The target was phosphoglycerate mutase (2,3-diphosphoglycerate-dependent) from Cyanophyceae.

Target sequence: MDVDLTSFGRLQASRAGVDLKKKGTKFDAVYVSHMRRARQTCEIALAESQALKSPDIPVQIDHRISEKSFGIFAGRNLNLLRLALGYEGFEEMLHSHNEAPPAGEKIAQVYARAARFYEDKVVPHLKRGETVLVVCHQYVLEPLALYSILVRSRIP

Starting minibinder sequence: DEDEEEVKEFKKIVKKYANSSLGFFLAFLLFIFKAFLKIEKENKKKGGGPVELVIVFSSSDKEAIKDVEEFLKKYKKIHLKVIFIV

Predicted complex (target, then binder):
Amino acid sequence: MDVDLTSFGRLQASRAGVDLKKKGTKFDAVYVSHMRRARQTCEIALAESQALKSPDIPVQIDHRISEKSFGIFAGRNLNLLRLALGYEGFEEMLHSHNEAPPAGEKIAQVYARAARFYEDKVVPHLKRGETVLVVCHQYVLEPLALYSILVRSRIP
Amino acid sequence: DEDEEEVKEFKKIVKKYANSSLGFFLAFLLFIFKAFLKIEKENKKKGGGPVELVIVFSSSDKEAIKDVEEFLKKYKKIHLKVIFIV
Repeated sequence: MDVDLTSFGRLQASRAGVDLKKKGTKFDAVYVSHMRRARQTCEIALAESQALKSPDIPVQIDHRISEKSFGIFAGRNLNLLRLALGYEGFEEMLHSHNEAPPAGEKIAQVYARAARFYEDKVVPHLKRGETVLVVCHQYVLEPLALYSILVRSRIP
Repeated sequence: DEDEEEVKEFKKIVKKYANSSLGFFLAFLLFIFKAFLKIEKENKKKGGGPVELVIVFSSSDKEAIKDVEEFLKKYKKIHLKVIFIV
């Protein structure tokens, strides 16, 4: 469900903007999920911080960091699954075969899109010594983190 | 040594909160942290300046948030910043 930020969420976004302004952070690039809460957070924080290096820097929506549900893990607590398999055992299972059950393929697909976003949009800026802002919410990041840790730590 | 000392310390936080609602996000943050350190080192080799990545993330797990914020504060020279919004 694509919902608005709560009143408390708006205050937190404003506080984040104040903190960025205090630090003097200036962004060369800004990426945000298309979800309403992420766009509202981004708008509030940028307005409060005045943290764009130039007014010409666009806020770019990228759908690859949007919320997705996934198969076998939908409705499941991945922490309970990690407990059952052990962190190291779960990592080795995916590393050893690089092919997962059908539900794991869904996670890998979602992660691949998010990883491509990171590789395509974020990494080039970082390699140029530039500063990037990424705004998203919890559910978009979960598949990305799982796939990234297991693949990147085992593949050069 | 495959992991930097900072990465080993962050892995302890990930393990501590593996069963929490933030466990998956903390695993993602570990990946970002590892990748960021690698990029920062490569940029220093080329004479480049520091890099900065700011992630704004929504969560209500106050205990895990506190531990992550304390970790990032301890390693101030690392320019990865995470801002938690409830």

All structures and binding effects described here were computed rather than measured and, however reasonable, remain predictions.

The first variant combined G23→A, F24→L, F25→W and V56→R and was predicted to diminish binding greatly. In the starting binder, F24 and F25 lay against target E142 and L141, while V56 paired its backbone with target V134 and C136 and rested on V135. The variant could not be placed reliably and was discarded. A charged arginine may have suited that nonpolar strand poorly, but its effect was not isolated.

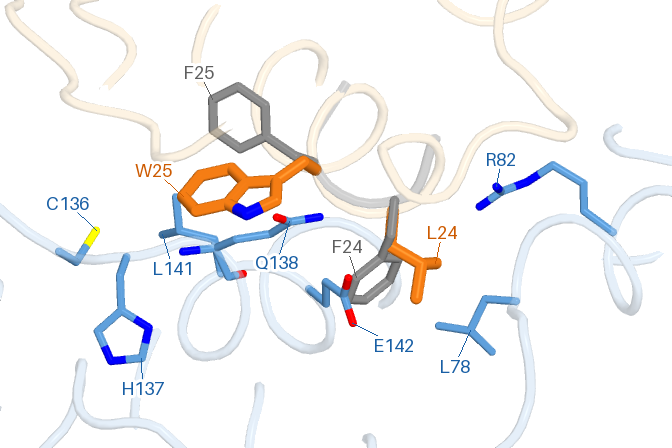
F24→L and F25→W overlaid on the parent pose near target Q138, L141 and E142, with old side chains gray, new ones orange and target residues blue. Dashes in these pictures mark polar contacts in a single prediction; some don't hold up in repeat predictions, and the text doesn't count them.

Together, L22→V, F24→L, A27→V and E52→V were predicted to diminish binding. Binder L22 and A27 had only grazed the target, whereas E52 had lain against target T131 and paired with the backbone of V132. No dependable pose emerged to explain the loss, and the parent sequence was kept.

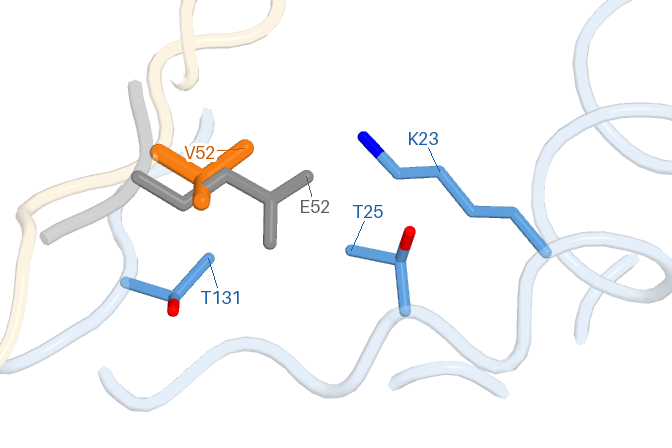
E52→V overlaid on the parent pose beside target K23, T25 and T131.

With F28→L, E52→Y and F84→Y, predicted binding diminished sharply. Binder F28 had covered a nonpolar patch formed by target L141, L144 and A145, which a smaller leucine might have filled less well. The rejected variant's placement was too uncertain to confirm this.

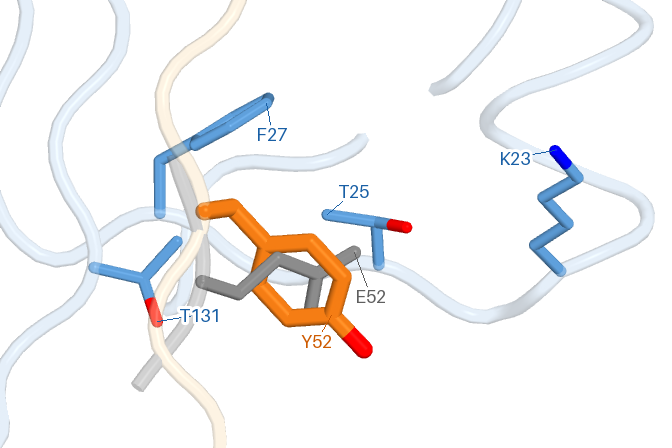
E52→Y near target K23, T25, F27 and T131.

The substitutions F24→M, A35→S and P50→M were predicted to boost binding greatly. The pose shifted, and binder residue 24 left target E142 for F70, I107 and V110, a hydrophobic group plausibly suited to flexible methionine. Binder S35 hydrogen-bonded to target Y118, which alanine had scarcely reached, while residue 50 remained peripheral. Elsewhere, binder L53 reached target V122, binder F57 met target F70, and binder S58 paired with the backbone of target C136. No single substitution could be credited, and all three entered the parent sequence.

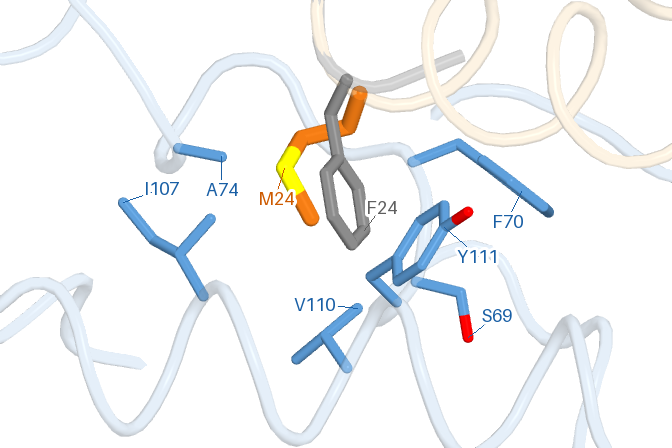
F24→M near target F70, I107 and V110, with the old binder overlaid on the new pose.

A variant carrying S21→P, A27→L, F31→L and F57→R was predicted to diminish binding severely. Binder F31 had spanned target Y111, A115, Y118 and E119, and binder F57 had lain against target F70 and C136 through Q138. Removing these rings may have cost packing, although no trustworthy pose was obtained. The parent sequence stood.

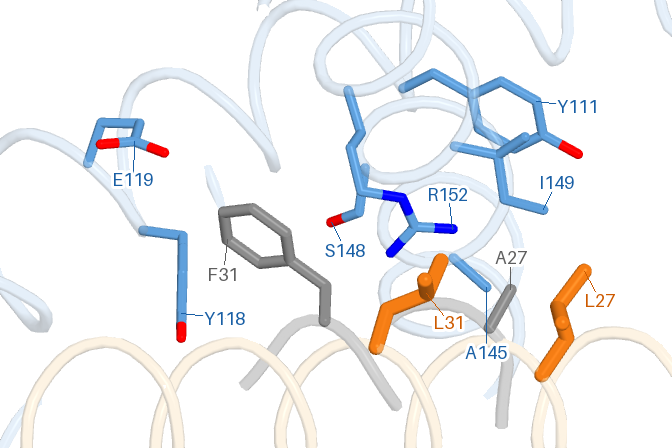
F31→L and A27→L near target Y111, Y118 and E119.

Introducing F28→R, V51→Y, E52→Q and I83→A greatly diminished predicted binding. Binder F28 had sat among target F70, A114 and Y118, but R28 formed a salt bridge with target E142 in a different pose. Binder residue 83 also left target A16 and L20. A charge probably fitted poorly in the nonpolar site around position 28, and the variant was dropped.

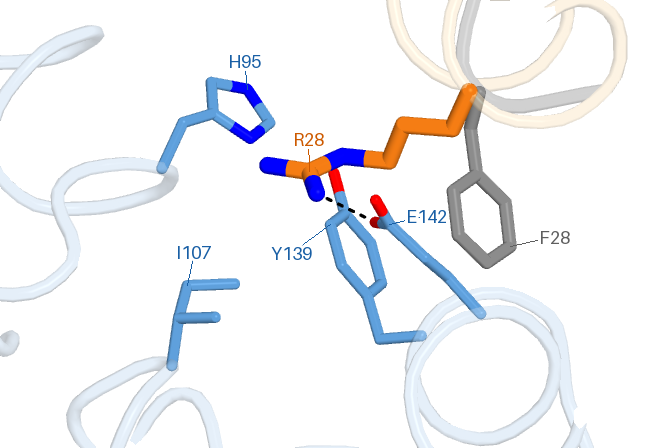
F28→R near target Y139 and E142, with the old binder overlaid on the new pose.

L22→N, F31→V and F84→E were predicted to diminish binding markedly and were not retained. In a shifted pose, binder N22 hydrogen-bonded to target Q138, and the binder backbone at E84 to target Q12. However, binder V31 kept only target Y111, losing A115, Y118 and E119, which suggested that valine was too short to cover this helix.

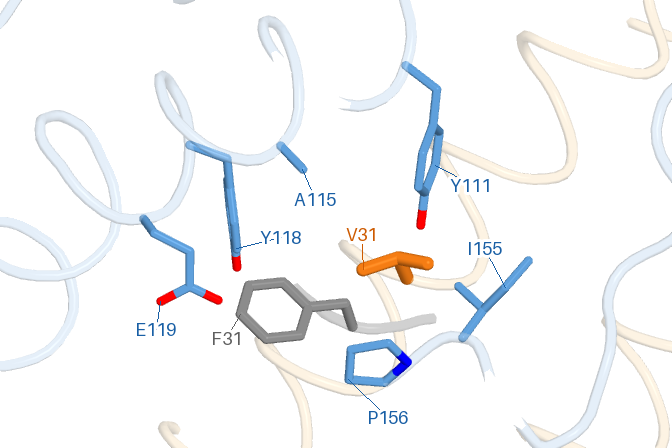
F31→V beside target Y111, A115, Y118 and E119.

The single substitution F28→W was predicted to boost binding. Tryptophan kept the contacts with target F70 and A114, exchanged Y118 for I65 and F117, and hydrogen-bonded to the A114 backbone. The larger indole apparently filled the pocket better while supplying a donor that phenylalanine lacks. W28 joined the parent sequence.

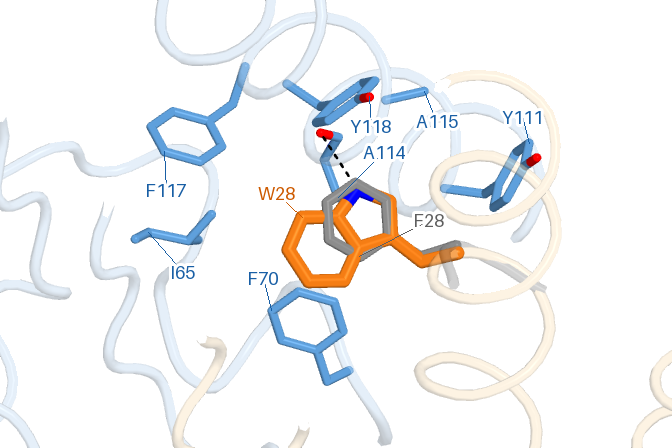
F28→W among target I65, F70, A114, F117 and Y118.

For S35→Q, L53→I and V86→Y, modelled binding was greatly diminished. Binder S35 had hydrogen-bonded to target Y118, binder L53 had nestled among target V122, L126 and V132, and binder V86 had touched target F8. Longer or differently branched side chains may have disturbed these fits, but the discarded variant gave no reliable pose.

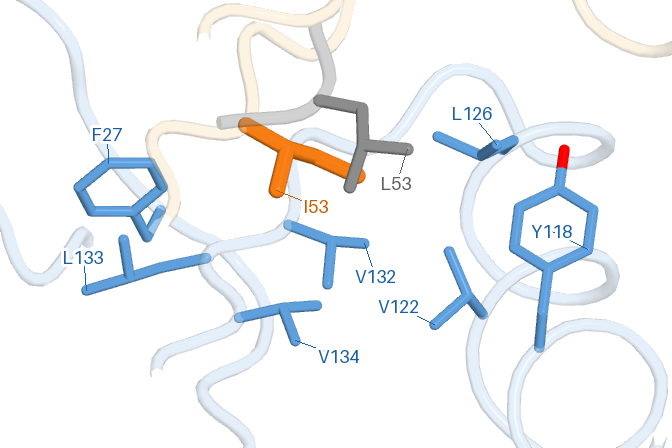
L53→I overlaid on the parent pose near target V122, L126 and V132.

Combining I39→V, I55→V and F57→A was predicted to diminish binding strongly. The binder adopted another pose, with residue 39 moving from target V123, L126 and K127 to R152. Binder A57 only brushed target Q138, giving up the ring's contacts with F70, C136 and H137. Trimming these anchors likely undermined the original arrangement, and the parent sequence was kept.

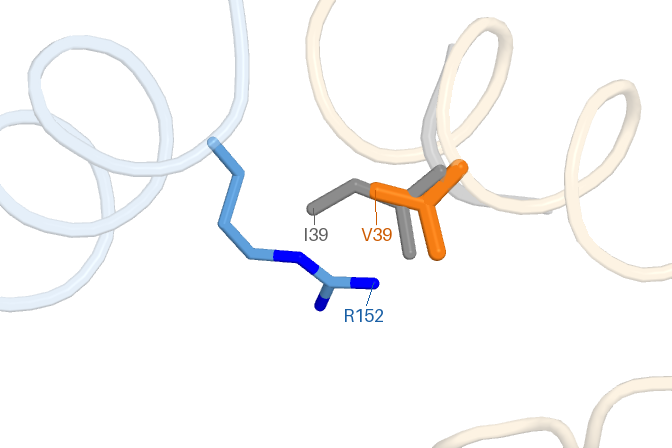
I39→V near target R152, with the old binder overlaid on the new pose.

The set F36→Y, N43→Y, V51→T and F57→Q diminished predicted binding and was set aside. Binder residues 36 and 51 kept their partners, but Y43 lacked asparagine's hydrogen bond to the target L126 backbone. Binder Q57 hardly reached target C136 through Q138, and neighboring binder S58 and S59 lost hydrogen bonds to that segment, again suggesting a preference for a ring at 57.

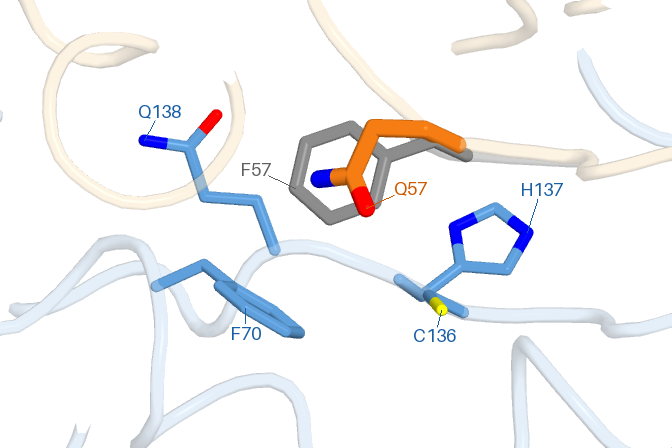
F57→Q beside target F70, C136, H137 and Q138.

V51→G, F57→Y, K81→R and I85→L were together predicted to boost binding. Binder Y57 preserved the aromatic contacts. Binder G51 formed a backbone hydrogen bond with target L126, perhaps through glycine's conformational freedom, and binder E52 gained one with target E130. Binder R81 hydrogen-bonded to target T25, though it remained near the like-charged K23. These gains apparently outweighed the losses, which included binder N43's bond to target L126 and residue 85's contacts with target A13 and T41. All four substitutions were carried forward.

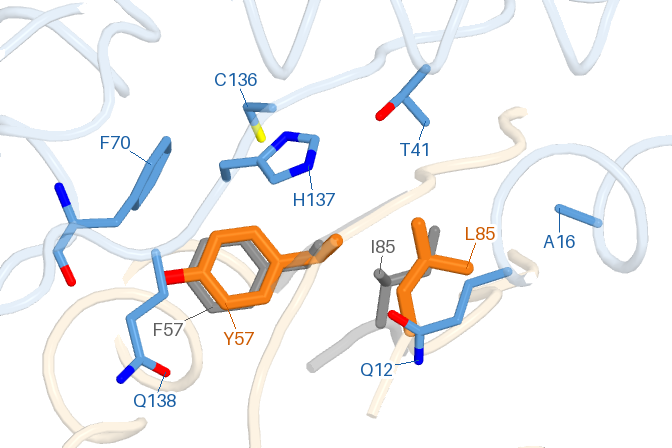
F57→Y and I85→L with target Q12, T41, F70, C136 and H137.

S21→P, M24→L, M50→Q and E52→R left predicted binding essentially unchanged and were not adopted. Binder L24 occupied much the same hydrophobic site as methionine. Binder R52 kept the backbone pairing with target E130 and V132 despite the charge reversal, as expected for a main-chain interaction. Binder P21 lost a hydrogen bond to target Q138, possibly offset by gains such as a salt bridge between binder R81 and target D19.

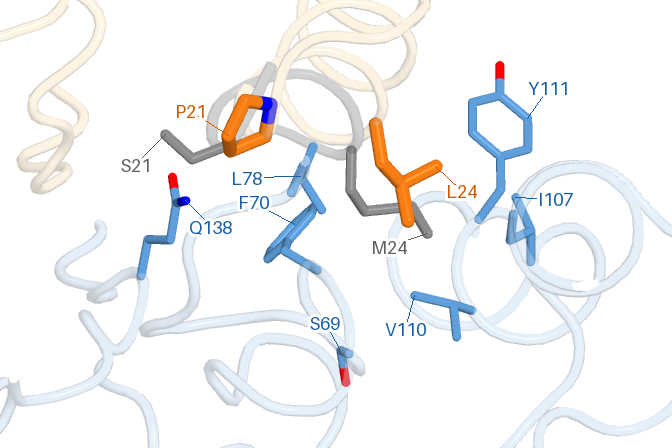
M24→L and S21→P near target F70, I107, Y111 and Q138.

With N19→D, F31→H and V56→I, binding was predicted to stay about level. Binder D19 gained backbone bonds to target G75 and R76, and binder I56 added target L133. Binder H31 still covered target A115 and Y118 while hydrogen-bonding to Y111 and E119, so a polar ring seemed tolerable. The contacts did not explain the lack of benefit, and the parent sequence remained.

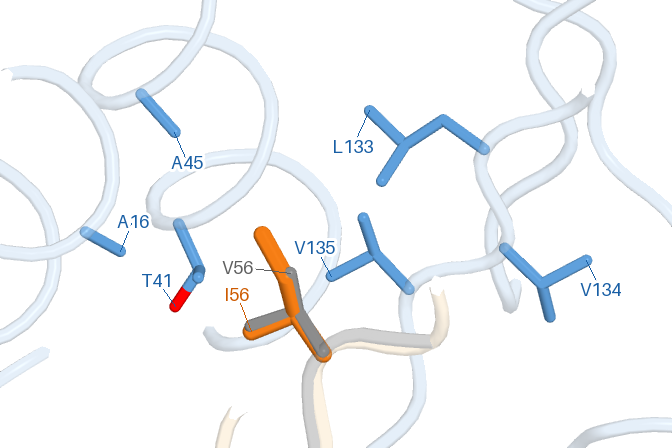
V56→I near target L133, V134 and V135.

The combination G23→S, S35→D, V54→N and R81→H was predicted to diminish binding substantially and was rejected. Binder D35 still engaged target Y118, and binder N54 still lay against target F27 and L133, while H81 lost the bond to target T25. The cost may have come from partly burying a carboxylate and an amide, both of which favor water.

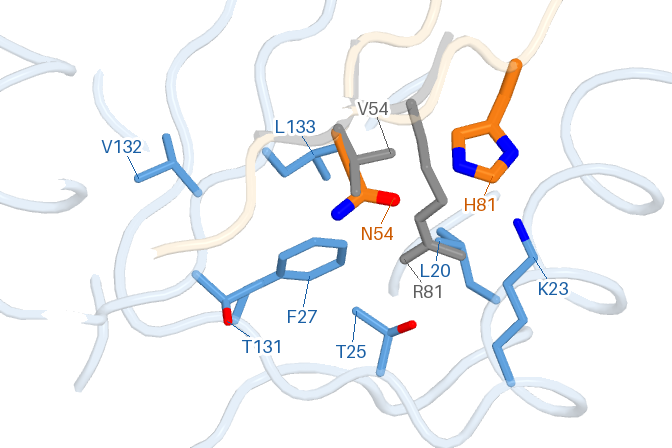
V54→N and R81→H near target L20, T25, F27 and L133.

N19→Q, A27→W, W28→H and I32→L greatly diminished computed binding and were not kept. Binder H28 touched target Y111 and A114 but lost I65, F70, F117 and the backbone hydrogen bond. Binder residue 27 lost target Y111, whereas L32 retained target Y118. An underfilled pocket at position 28 was a likely contributor.

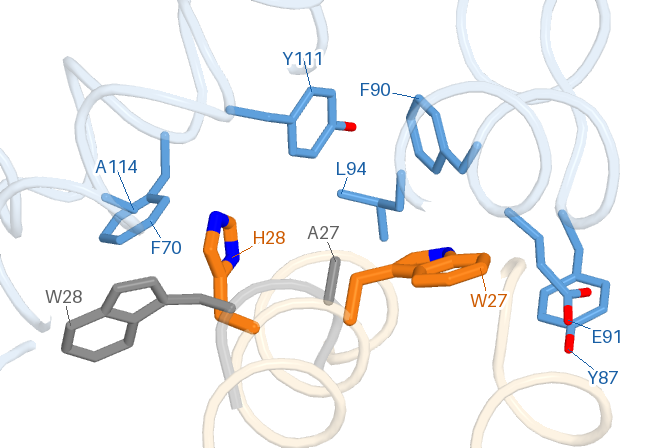
W28→H and A27→W near target F70, Y111 and A114.

The best design overall carried F24→M, F28→W, A35→S, P50→M, V51→G, F57→Y, K81→R and I85→L, which together were predicted to boost binding greatly over the start, with a confidently modelled interface.

Final sequence: DEDEEEVKEFKKIVKKYANSSLGMFLAWLLFIFKSFLKIEKENKKKGGGMGELVIVYSSSDKEAIKDVEEFLKKYKKIHLRVIFLV

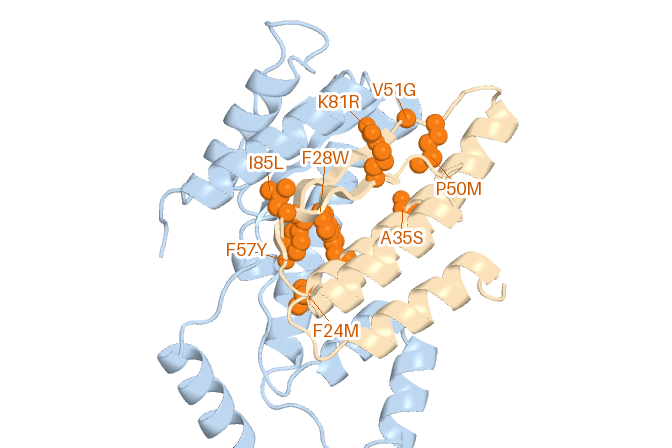
The final complex, with the target pale blue, the binder pale orange and side chains differing from the start as orange spheres.

The predictions favored a binder that set a helix against the target's hydrophobic surface and paired a strand, through residues 52, 54 and 56, with target E130 through C136. The clearest preference, and the only one isolated, was tryptophan at binder position 28, among target I65, F70, A114 and F117. Grouped substitutions pointed to methionine or leucine at binder position 24, a ring at 31, a small hydrogen-bonding serine at 35, aliphatic side chains at 39, 53, 54 and 56, and phenylalanine or tyrosine at 57. Position 52 appeared to accept either charge. The predictions disfavored variants that shrank residue 28, removed the ring at 31 or 57, enlarged residue 35, or placed charged or strongly polar groups at 28, 54 or 56.